# Reading a minibinder interface, one step at a time

The target is the addiction module toxin RelE from Furfurilactobacillus.

Target sequence: MEHEKIHFIYPKLFIKRWQQLNLSLLDKGRLKRNITHFFNSSPENYNGRRFPGNIIRGTGGAYKLRFSSIASNQGQSGSYRVIYFVVAGSQVIFLEMYQKNRQESLSDAKKQEIRKMISLIREVNESDE

Starting binder sequence: MRRRRLSEEELRRALREALRLFRALLAARGVPGARVVAESGPTEIVVYDPDTGYFLIYEFYDQ

Folding the sequences together gives this model.
Amino acid sequence: MEHEKIHFIYPKLFIKRWQQLNLSLLDKGRLKRNITHFFNSSPENYNGRRFPGNIIRGTGGAYKLRFSSIASNQGQSGSYRVIYFVVAGSQVIFLEMYQKNRQESLSDAKKQEIRKMISLIREVNESDE
Amino acid sequence: MRRRRLSEEELRRALREALRLFRALLAARGVPGARVVAESGPTEIVVYDPDTGYFLIYEFYDQ
């Protein structure tokens, strides 16, 4: 009974982006299960890493996760990048999402915006101790 | 999947966390958040700033 549970946090911007990309509730469930399955996997599989994707340099700890929609499994272009941050080991905050074919990477301006958000989130989390 | 109700203590913790996170996100945008509203449902908390229309959904159980 020492199993930590992930809490998913959806800011308005992420929800609007999800809708703009025409992604479904089924796709959202797949995204959550991808993260949850990785978190529940043995840490030995990934050198003790508990969360999927790669850290984005310059953001202070945001992850970039590759995500494919159900439609993309039918040979359509539908590869996505999901940007998220983890608070207190188990709270997943979705920050941004984009299609790979429309955008190669986050702009420097967006990275700086994300860095500021993460810095403030860490300050608030630490100050309550 | 079985739903379960949060205990009162668990709900208070989730509400505190949701408000804390939302205020940090508002601060990142330069928004004061003086009148933030929180509403709890069976599986989520919605935190909302009526002055800007910004909101955040904090989900506390998977189904």

All structures here are computed, and every change in binding reflects a model's assessment of the variant's interface rather than a measurement.

## Step 1: L25M, F55I, F60V

In the starting binder, Leu25 in the first helix rested against target Pro11 and Met117. Phe55, in the third strand, made a backbone hydrogen bond with target Lys12 and lay against Lys12 and Ile15. Loop residue Phe60 grazed target His7.

Predicted affinity fell sharply, and the starting design remained the current lead. The variant could not be placed reliably on the target, so the contacts could not show which replacement was responsible.

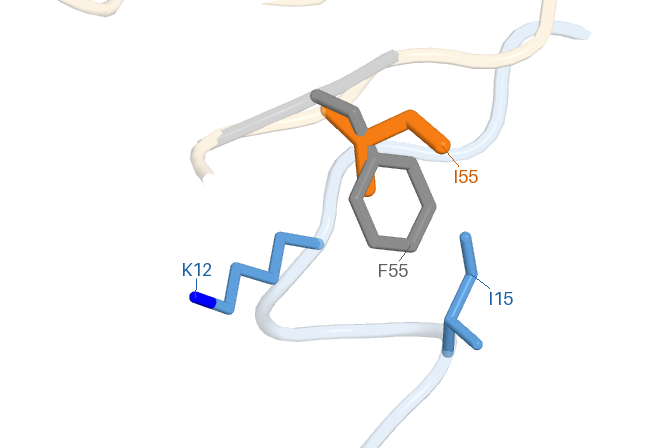
F55I beside target Lys12 and Ile15, with the old side chain gray, the new one orange and target residues blue. These views use one predicted model apiece and draw its polar contacts as dashes; the discussion ignores those that don't recur across predictions.

## Step 2: F55Y, D62P

Binder Phe55, over target Lys12 and Ile15, became tyrosine, and Asp62, a loop residue with no lasting target contact, became proline.

The variant was a better predicted binder and became the current lead. Tyr55 preserved the backbone bond and both side-chain contacts, while Pro62 reached target Lys5. Tyrosine keeps the aromatic face and adds a hydroxyl suited to an exposed edge, and proline stiffens a loop. Either could have helped.

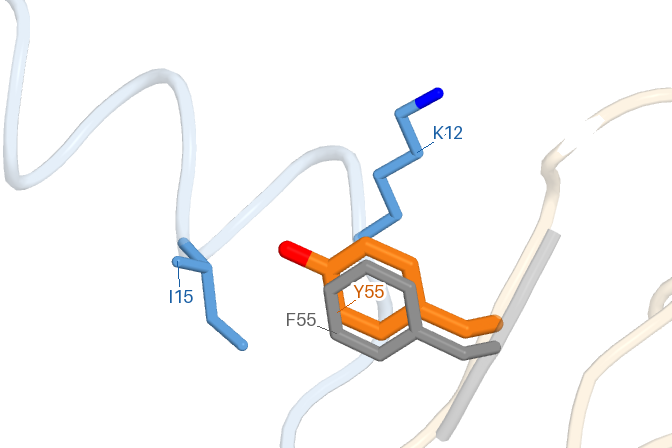
F55Y with target Lys12 and Ile15.

## Step 3: A24M, G53A

Binder Ala24 faced Leu120 and Ile121 on a target helix. Gly53, in the binder's third strand, hydrogen-bonded through its backbone to target Lys12.

The pair came out far behind in the prediction and was dropped. Met24 touched target Ile121 and Val124 but no longer Leu120. Ala53 kept the backbone bond, and binder Arg20 gained a hydrogen bond to target Asn125. A long side chain in place of alanine may have disturbed the close fit of the helices.

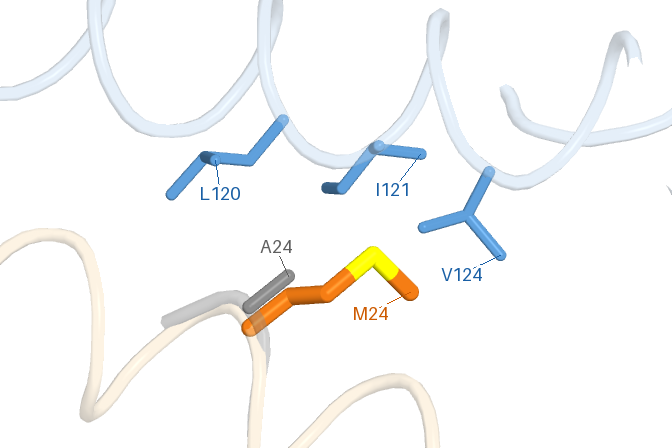
A24M with target Leu120, Ile121 and Val124.

## Step 4: I57L, E59M, F60L

Binder Ile57 paired its backbone with target Tyr10 and covered Tyr10 and Ile15. Glu59 paired with target Phe8, hydrogen-bonded to Tyr10 and formed a salt bridge with Lys32. Phe60 brushed target His7.

Predicted affinity was much lower, and the current lead stood. The backbone pairing survived, but Leu57 lost side-chain contact with Tyr10. Met59 lay against Phe8 and Tyr10 and made a backbone bond to His7, while Leu60 stayed peripheral. Giving up glutamate's polar interactions was a plausible cost, as was losing isoleucine's preference for strands.

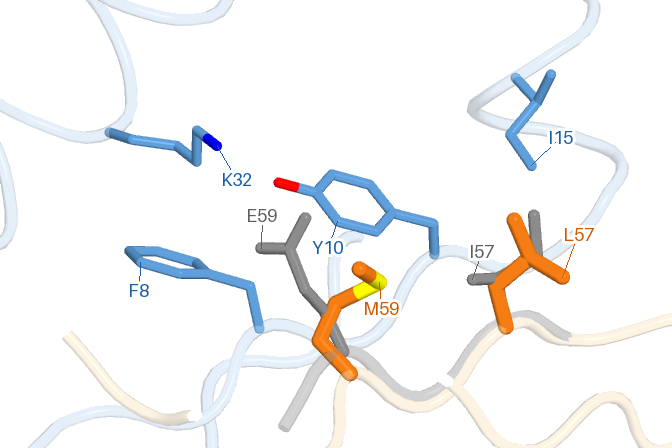
E59M and I57L with target Phe8, Tyr10, Ile15 and Lys32.

## Step 5: A28E, Y58F

Binder Ala28 sat against target Lys116 and Met117. Tyr58 touched target His7 and Ile9 and hydrogen-bonded to Gln91.

These replacements were predicted to be strongly deleterious and were discarded. No dependable binding arrangement emerged. A carboxylate crowded against Met117 could have been costly, and so could removing the tyrosine hydroxyl.

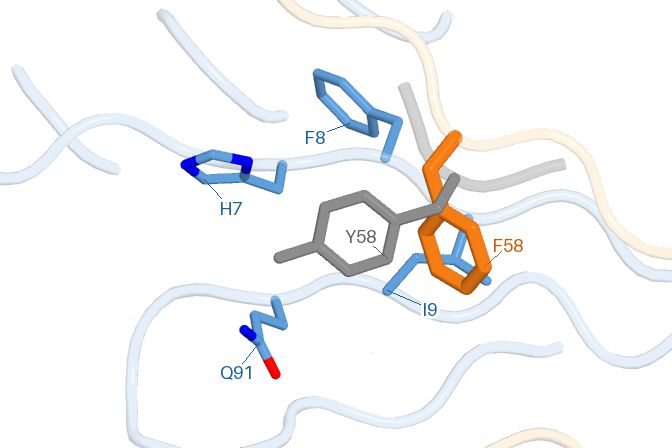
Y58F, overlaid on the earlier design's pose, with target His7, Phe8, Ile9 and Gln91.

## Step 6: Y55L, F60Q

The ring of binder Tyr55 spanned target Lys12 and Ile15, whereas Phe60 only skimmed target His7.

The result was a poorer predicted binder, so neither replacement was kept. Leu55 held on to Lys12 but lost Ile15, and Gln60 remained marginal. This suggested that an aromatic ring covered the patch better than leucine, although a cost from Gln60 could not be excluded.

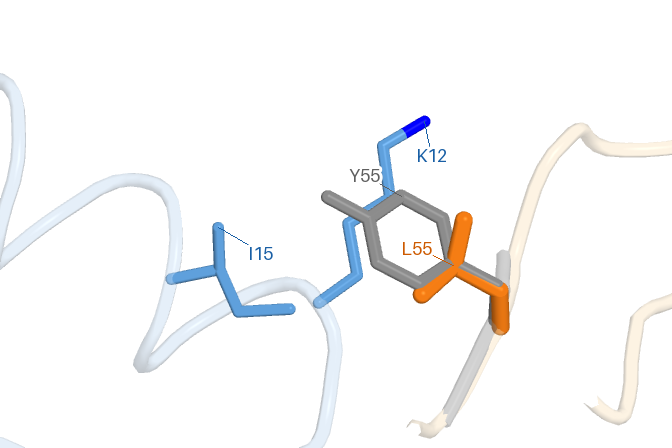
Y55L with target Lys12 and Ile15.

## Step 7: A24I, G53Q

Binder Ala24, against target Leu120 and Ile121, became isoleucine. Gly53, bonded through its backbone to target Lys12, became glutamine.

Predicted affinity fell, leaving the current lead in place. Ile24 kept both neighbors and added target Val124, and Gln53 retained the backbone bond. Binder Arg20 also reached target Asn125, and binder Tyr54 met Lys12. These added contacts did not explain the decline, though a branched side chain may have fitted awkwardly between the helices.

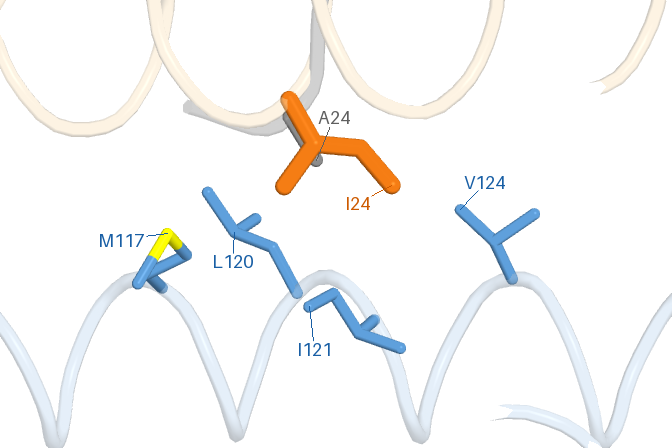
A24I with target Met117, Leu120, Ile121 and Val124.

## Step 8: R29I, L56F, P62N

Binder Arg29 formed a salt bridge with target Glu113, while also lying near the like-charged Lys110. Leu56 leaned on target Ile9, and Pro62 on target Lys5.

The variant was a far poorer predicted binder and was set aside. Its position on the target was uncertain. Isoleucine could not supply the salt bridge, and phenylalanine may have been too bulky beside Ile9, but neither effect was isolated.

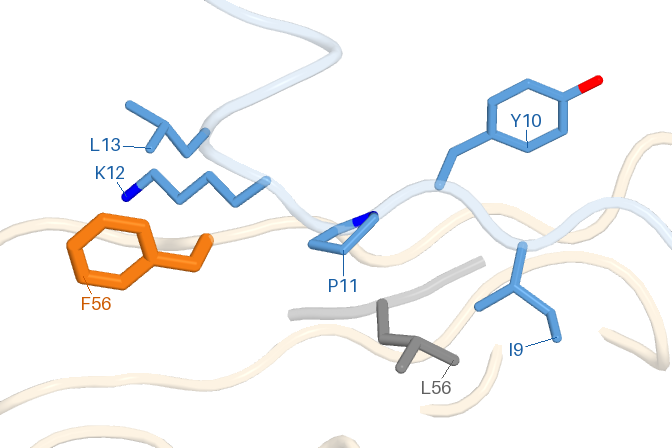
L56F, overlaid on the earlier design's pose, with target Ile9, Tyr10, Pro11, Lys12 and Leu13.

## Step 9: E17D, G53Y

Glu17, in the binder's first helix, made only glancing contact with target Gln91 and Asn125. Gly53 offered its backbone to target Lys12.

The combination was predicted to be neutral, and the current lead was retained. Asp17 hydrogen-bonded to Gln91, Tyr53 kept the backbone bond, and binder Pro62 left target Lys5. Position 53 could apparently accept a large side chain, which made glycine's small size a weak explanation for the losses in steps 3 and 7.

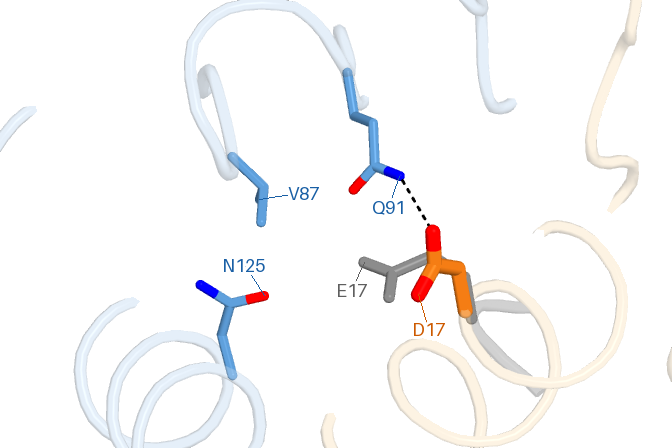
E17D with target Val87, Gln91 and Asn125.

## Step 10: L21F, G53P

Leu21, in the binder's first helix, occupied a hydrophobic patch formed by target Ile9, Val87, Ile93 and Ile121. Gly53 had its backbone bond to target Lys12.

Predicted affinity dropped steeply, and the variant went no further. Phe21 kept those neighbors and extended to target Gln91, while binder Tyr58 lost its hydrogen bond to that residue. Pro53 still bonded to Lys12, and binder Glu59 gained side-chain contact with target Phe8. The new ring may have crowded the patch, or proline may have strained the strand.

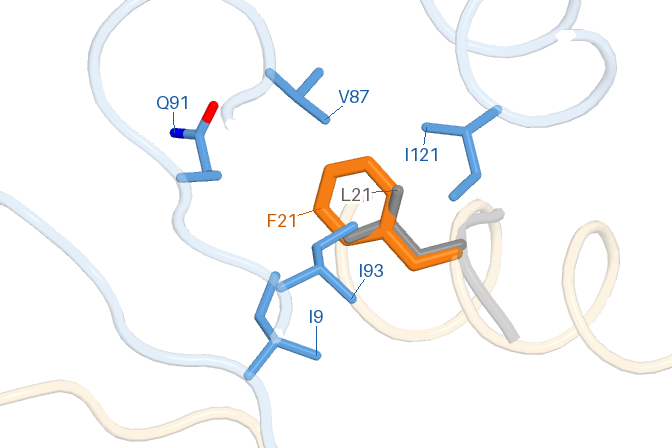
L21F with target Ile9, Val87, Gln91, Ile93 and Ile121.

## Step 11: L21F, A24F

Binder Leu21, on the patch around target Ile93, and Ala24, against target Leu120 and Ile121, both became phenylalanine.

This design came out well behind in the prediction and was not adopted. Phe21 again reached Gln91, this time losing Ile121, and Phe24 exchanged Leu120 for Val124. Binder Tyr58 again lost its bond to Gln91, and Pro62 left target Lys5. Two rings on one helical face probably exceeded the available room.

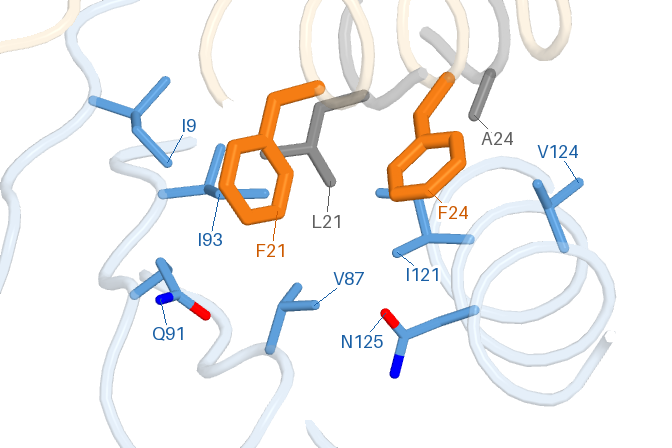
L21F and A24F with target Ile9, Val87, Gln91, Ile93, Ile121, Val124 and Asn125.

## Step 12: A24Q, Y55W

Binder Ala24 nestled against target Leu120 and Ile121, and Tyr55 covered target Lys12 and Ile15.

The effect was predicted to be severely deleterious, so the current lead stayed. Trp55 reproduced tyrosine's contacts, but Gln24 touched only target Val124. Binder Arg20 lost its salt bridge to target Asp128, Leu25 left target Pro11, and Ile57 left target Ile15. Such scattered losses suggested that the whole binder had shifted, perhaps because a longer, polar residue suited the hydrophobic site at 24 poorly.

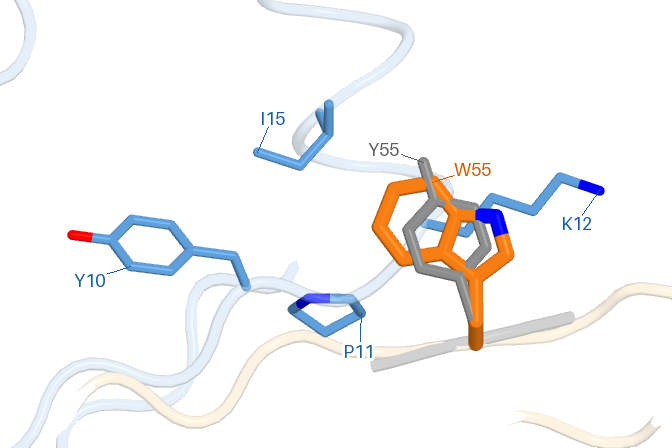
Y55W with target Tyr10, Pro11, Lys12 and Ile15.

## Step 13: L21Y, A27S, A28S

Binder Leu21 filled the patch around target Ile93. Further along the helix, Ala27 lightly touched target Lys116 and Leu120, and Ala28 met Lys116 and Met117.

Predicted affinity was far lower, and all three replacements were abandoned. The model found no convincing placement. Tyrosine may have overfilled the patch, as suspected for phenylalanine, while serine favors helices less than alanine does.

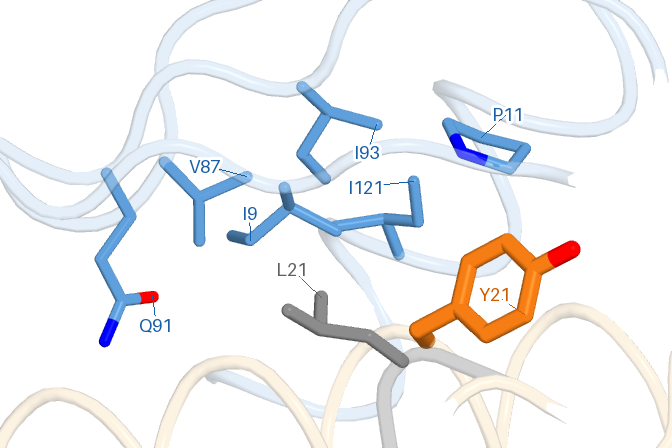
L21Y, overlaid on the earlier design's pose, with target Ile9, Pro11, Val87, Gln91, Ile93 and Ile121.

## Step 14: E17R, L21I, A27R

Binder Glu17 grazed target Gln91 and Asn125, Leu21 contacted target Ile9, Val87, Ile93 and Ile121, and Ala27 skimmed target Lys116 and Leu120.

Predicted affinity rose, and this variant became the current lead. Arg17 lay along Gln91, while Arg27 rested on Leu120 and formed a salt bridge with target Glu123. Ile21 touched only Ile93. Binder Tyr58 gained a hydrogen bond to target His7, and Pro62 lost target Lys5. Arginine's long stem and charged tip plausibly suited these edge positions, but the gain belonged to the three replacements together.

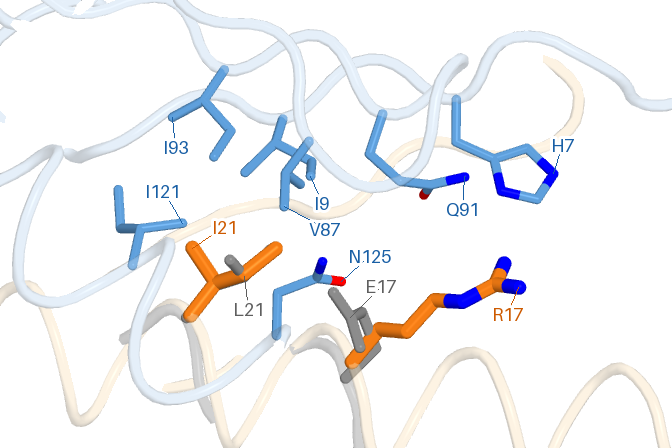
L21I and E17R with target His7, Ile9, Val87, Gln91, Ile93, Ile121 and Asn125.

## Step 15: R20K, L56M

Binder Arg20 lay against target Val124 and Asp128, forming a salt bridge with the latter. Leu56 touched target Ile9.

Predicted affinity was essentially unchanged, and neither replacement was carried forward. Lys20 kept the salt bridge but lost Val124, while Met56 added target Pro11. Binder Tyr58 settled against target Gln91 and lost its hydrogen bond to His7. These conservative changes may have been harmless or may have offset each other.

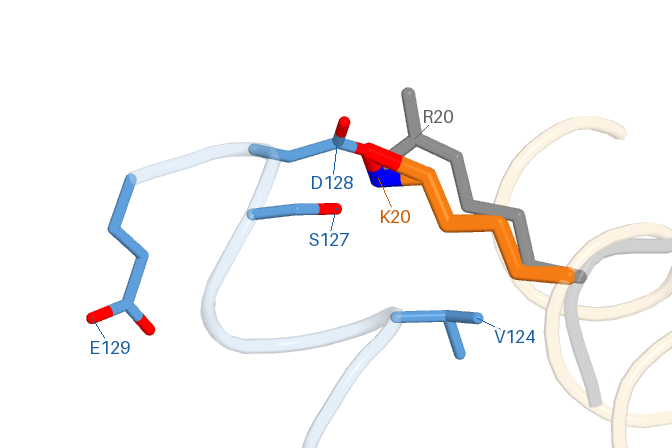
R20K with target Val124, Ser127, Asp128 and Glu129.

## Step 16: E9R, I57Y, P62E

Glu9, in the binder's first helix, had no persistent target contact. Ile57 engaged target Tyr10 and Ile15, and Pro62 by now only brushed target Lys32.

The variant came out behind in the prediction and was not kept. Tyr57 maintained isoleucine's contacts, including the backbone pairing, while Arg9 and Glu62 found no stable partner. The contacts offered no clear explanation.

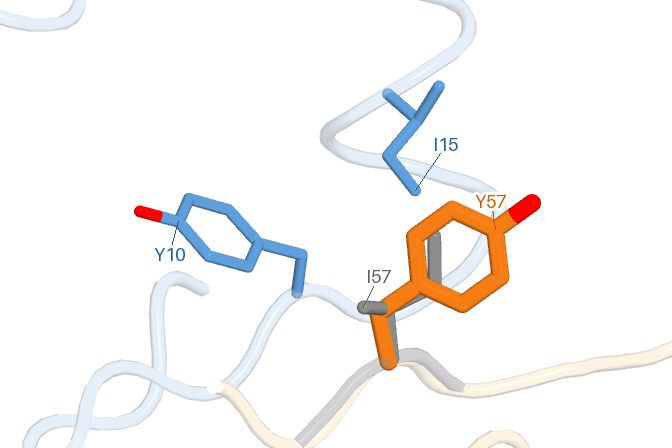
I57Y with target Tyr10 and Ile15.

## Step 17: A14L, R20K

Ala14, in the binder's first helix, made no regular contact with the target. Arg20 touched target Val124 and paired its charge with Asp128.

Predicted affinity was higher, and both replacements entered the current lead. Leu14 just reached target His7, and Lys20 kept both Val124 and the salt bridge. Binder Glu59 gained side-chain contact with target Phe8, while Tyr58 lost its bond to Gln91. Since R20K had been part of a neutral pair in step 15, Leu14 may have supplied the benefit, but it was never tested alone.

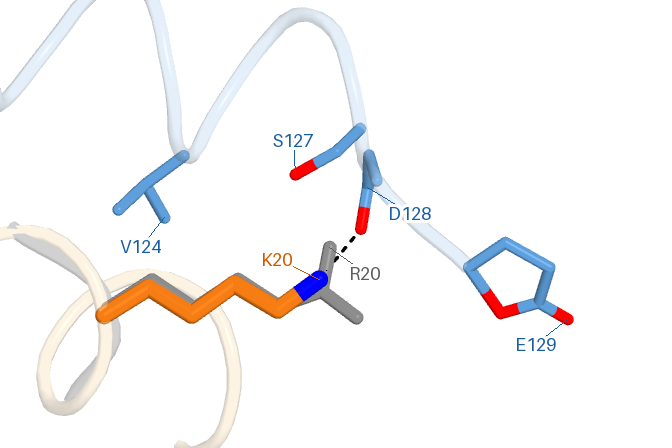
R20K with target Val124, Ser127, Asp128 and Glu129.

## What this target wants from a binder

The best design came from step 17 and carried A14L, E17R, R20K, L21I, A27R, F55Y and D62P. It was a far better predicted binder than the starting design, with a confidently modelled interface.

Final binder sequence: MRRRRLSEEELRRLLRRALKIFRALLRARGVPGARVVAESGPTEIVVYDPDTGYYLIYEFYPQ

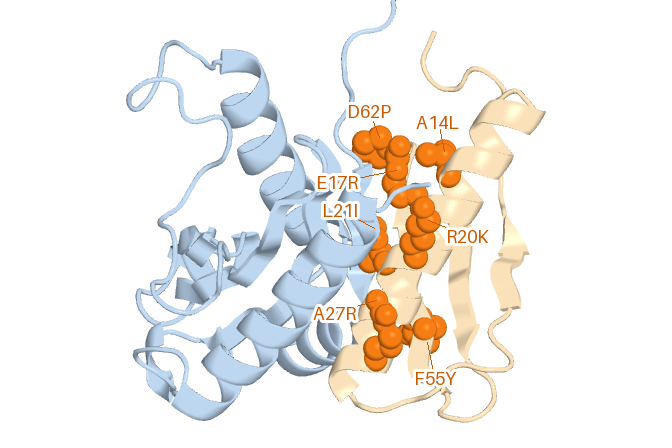
The final complex, with the target pale blue, the binder pale orange and side chains that differ from the start as orange spheres.

The predictions favor a binder strand whose positions 55, 57 and 59 pair backbones with target Lys12, Tyr10 and Phe8. Its preferred side chains were tyrosine at 55 over Lys12 and Ile15, isoleucine at 57 against Tyr10 and Ile15, and glutamate at 59 for Tyr10 and Lys32. On the strand's other face, leucine or methionine at 56 and tyrosine at 58 covered target Ile9.

On the binder helix, the predictions favor a compact hydrophobic face: isoleucine or leucine at 21 against target Ile93, alanine at 24 against Leu120 and Ile121, and Leu25 and Ala28 against Met117. Long, positive side chains suited the rim, with binder Arg17 at target Gln91, Lys20 at Asp128, Arg27 at Leu120 and Arg29 at Glu113.

The predictions argue against aromatic rings at binder position 21, larger residues at 24, polar residues at 28 and loss of the charge pairs. Because replacements always came in groups, these preferences remain inferences, and added contacts alone did not guarantee higher predicted affinity.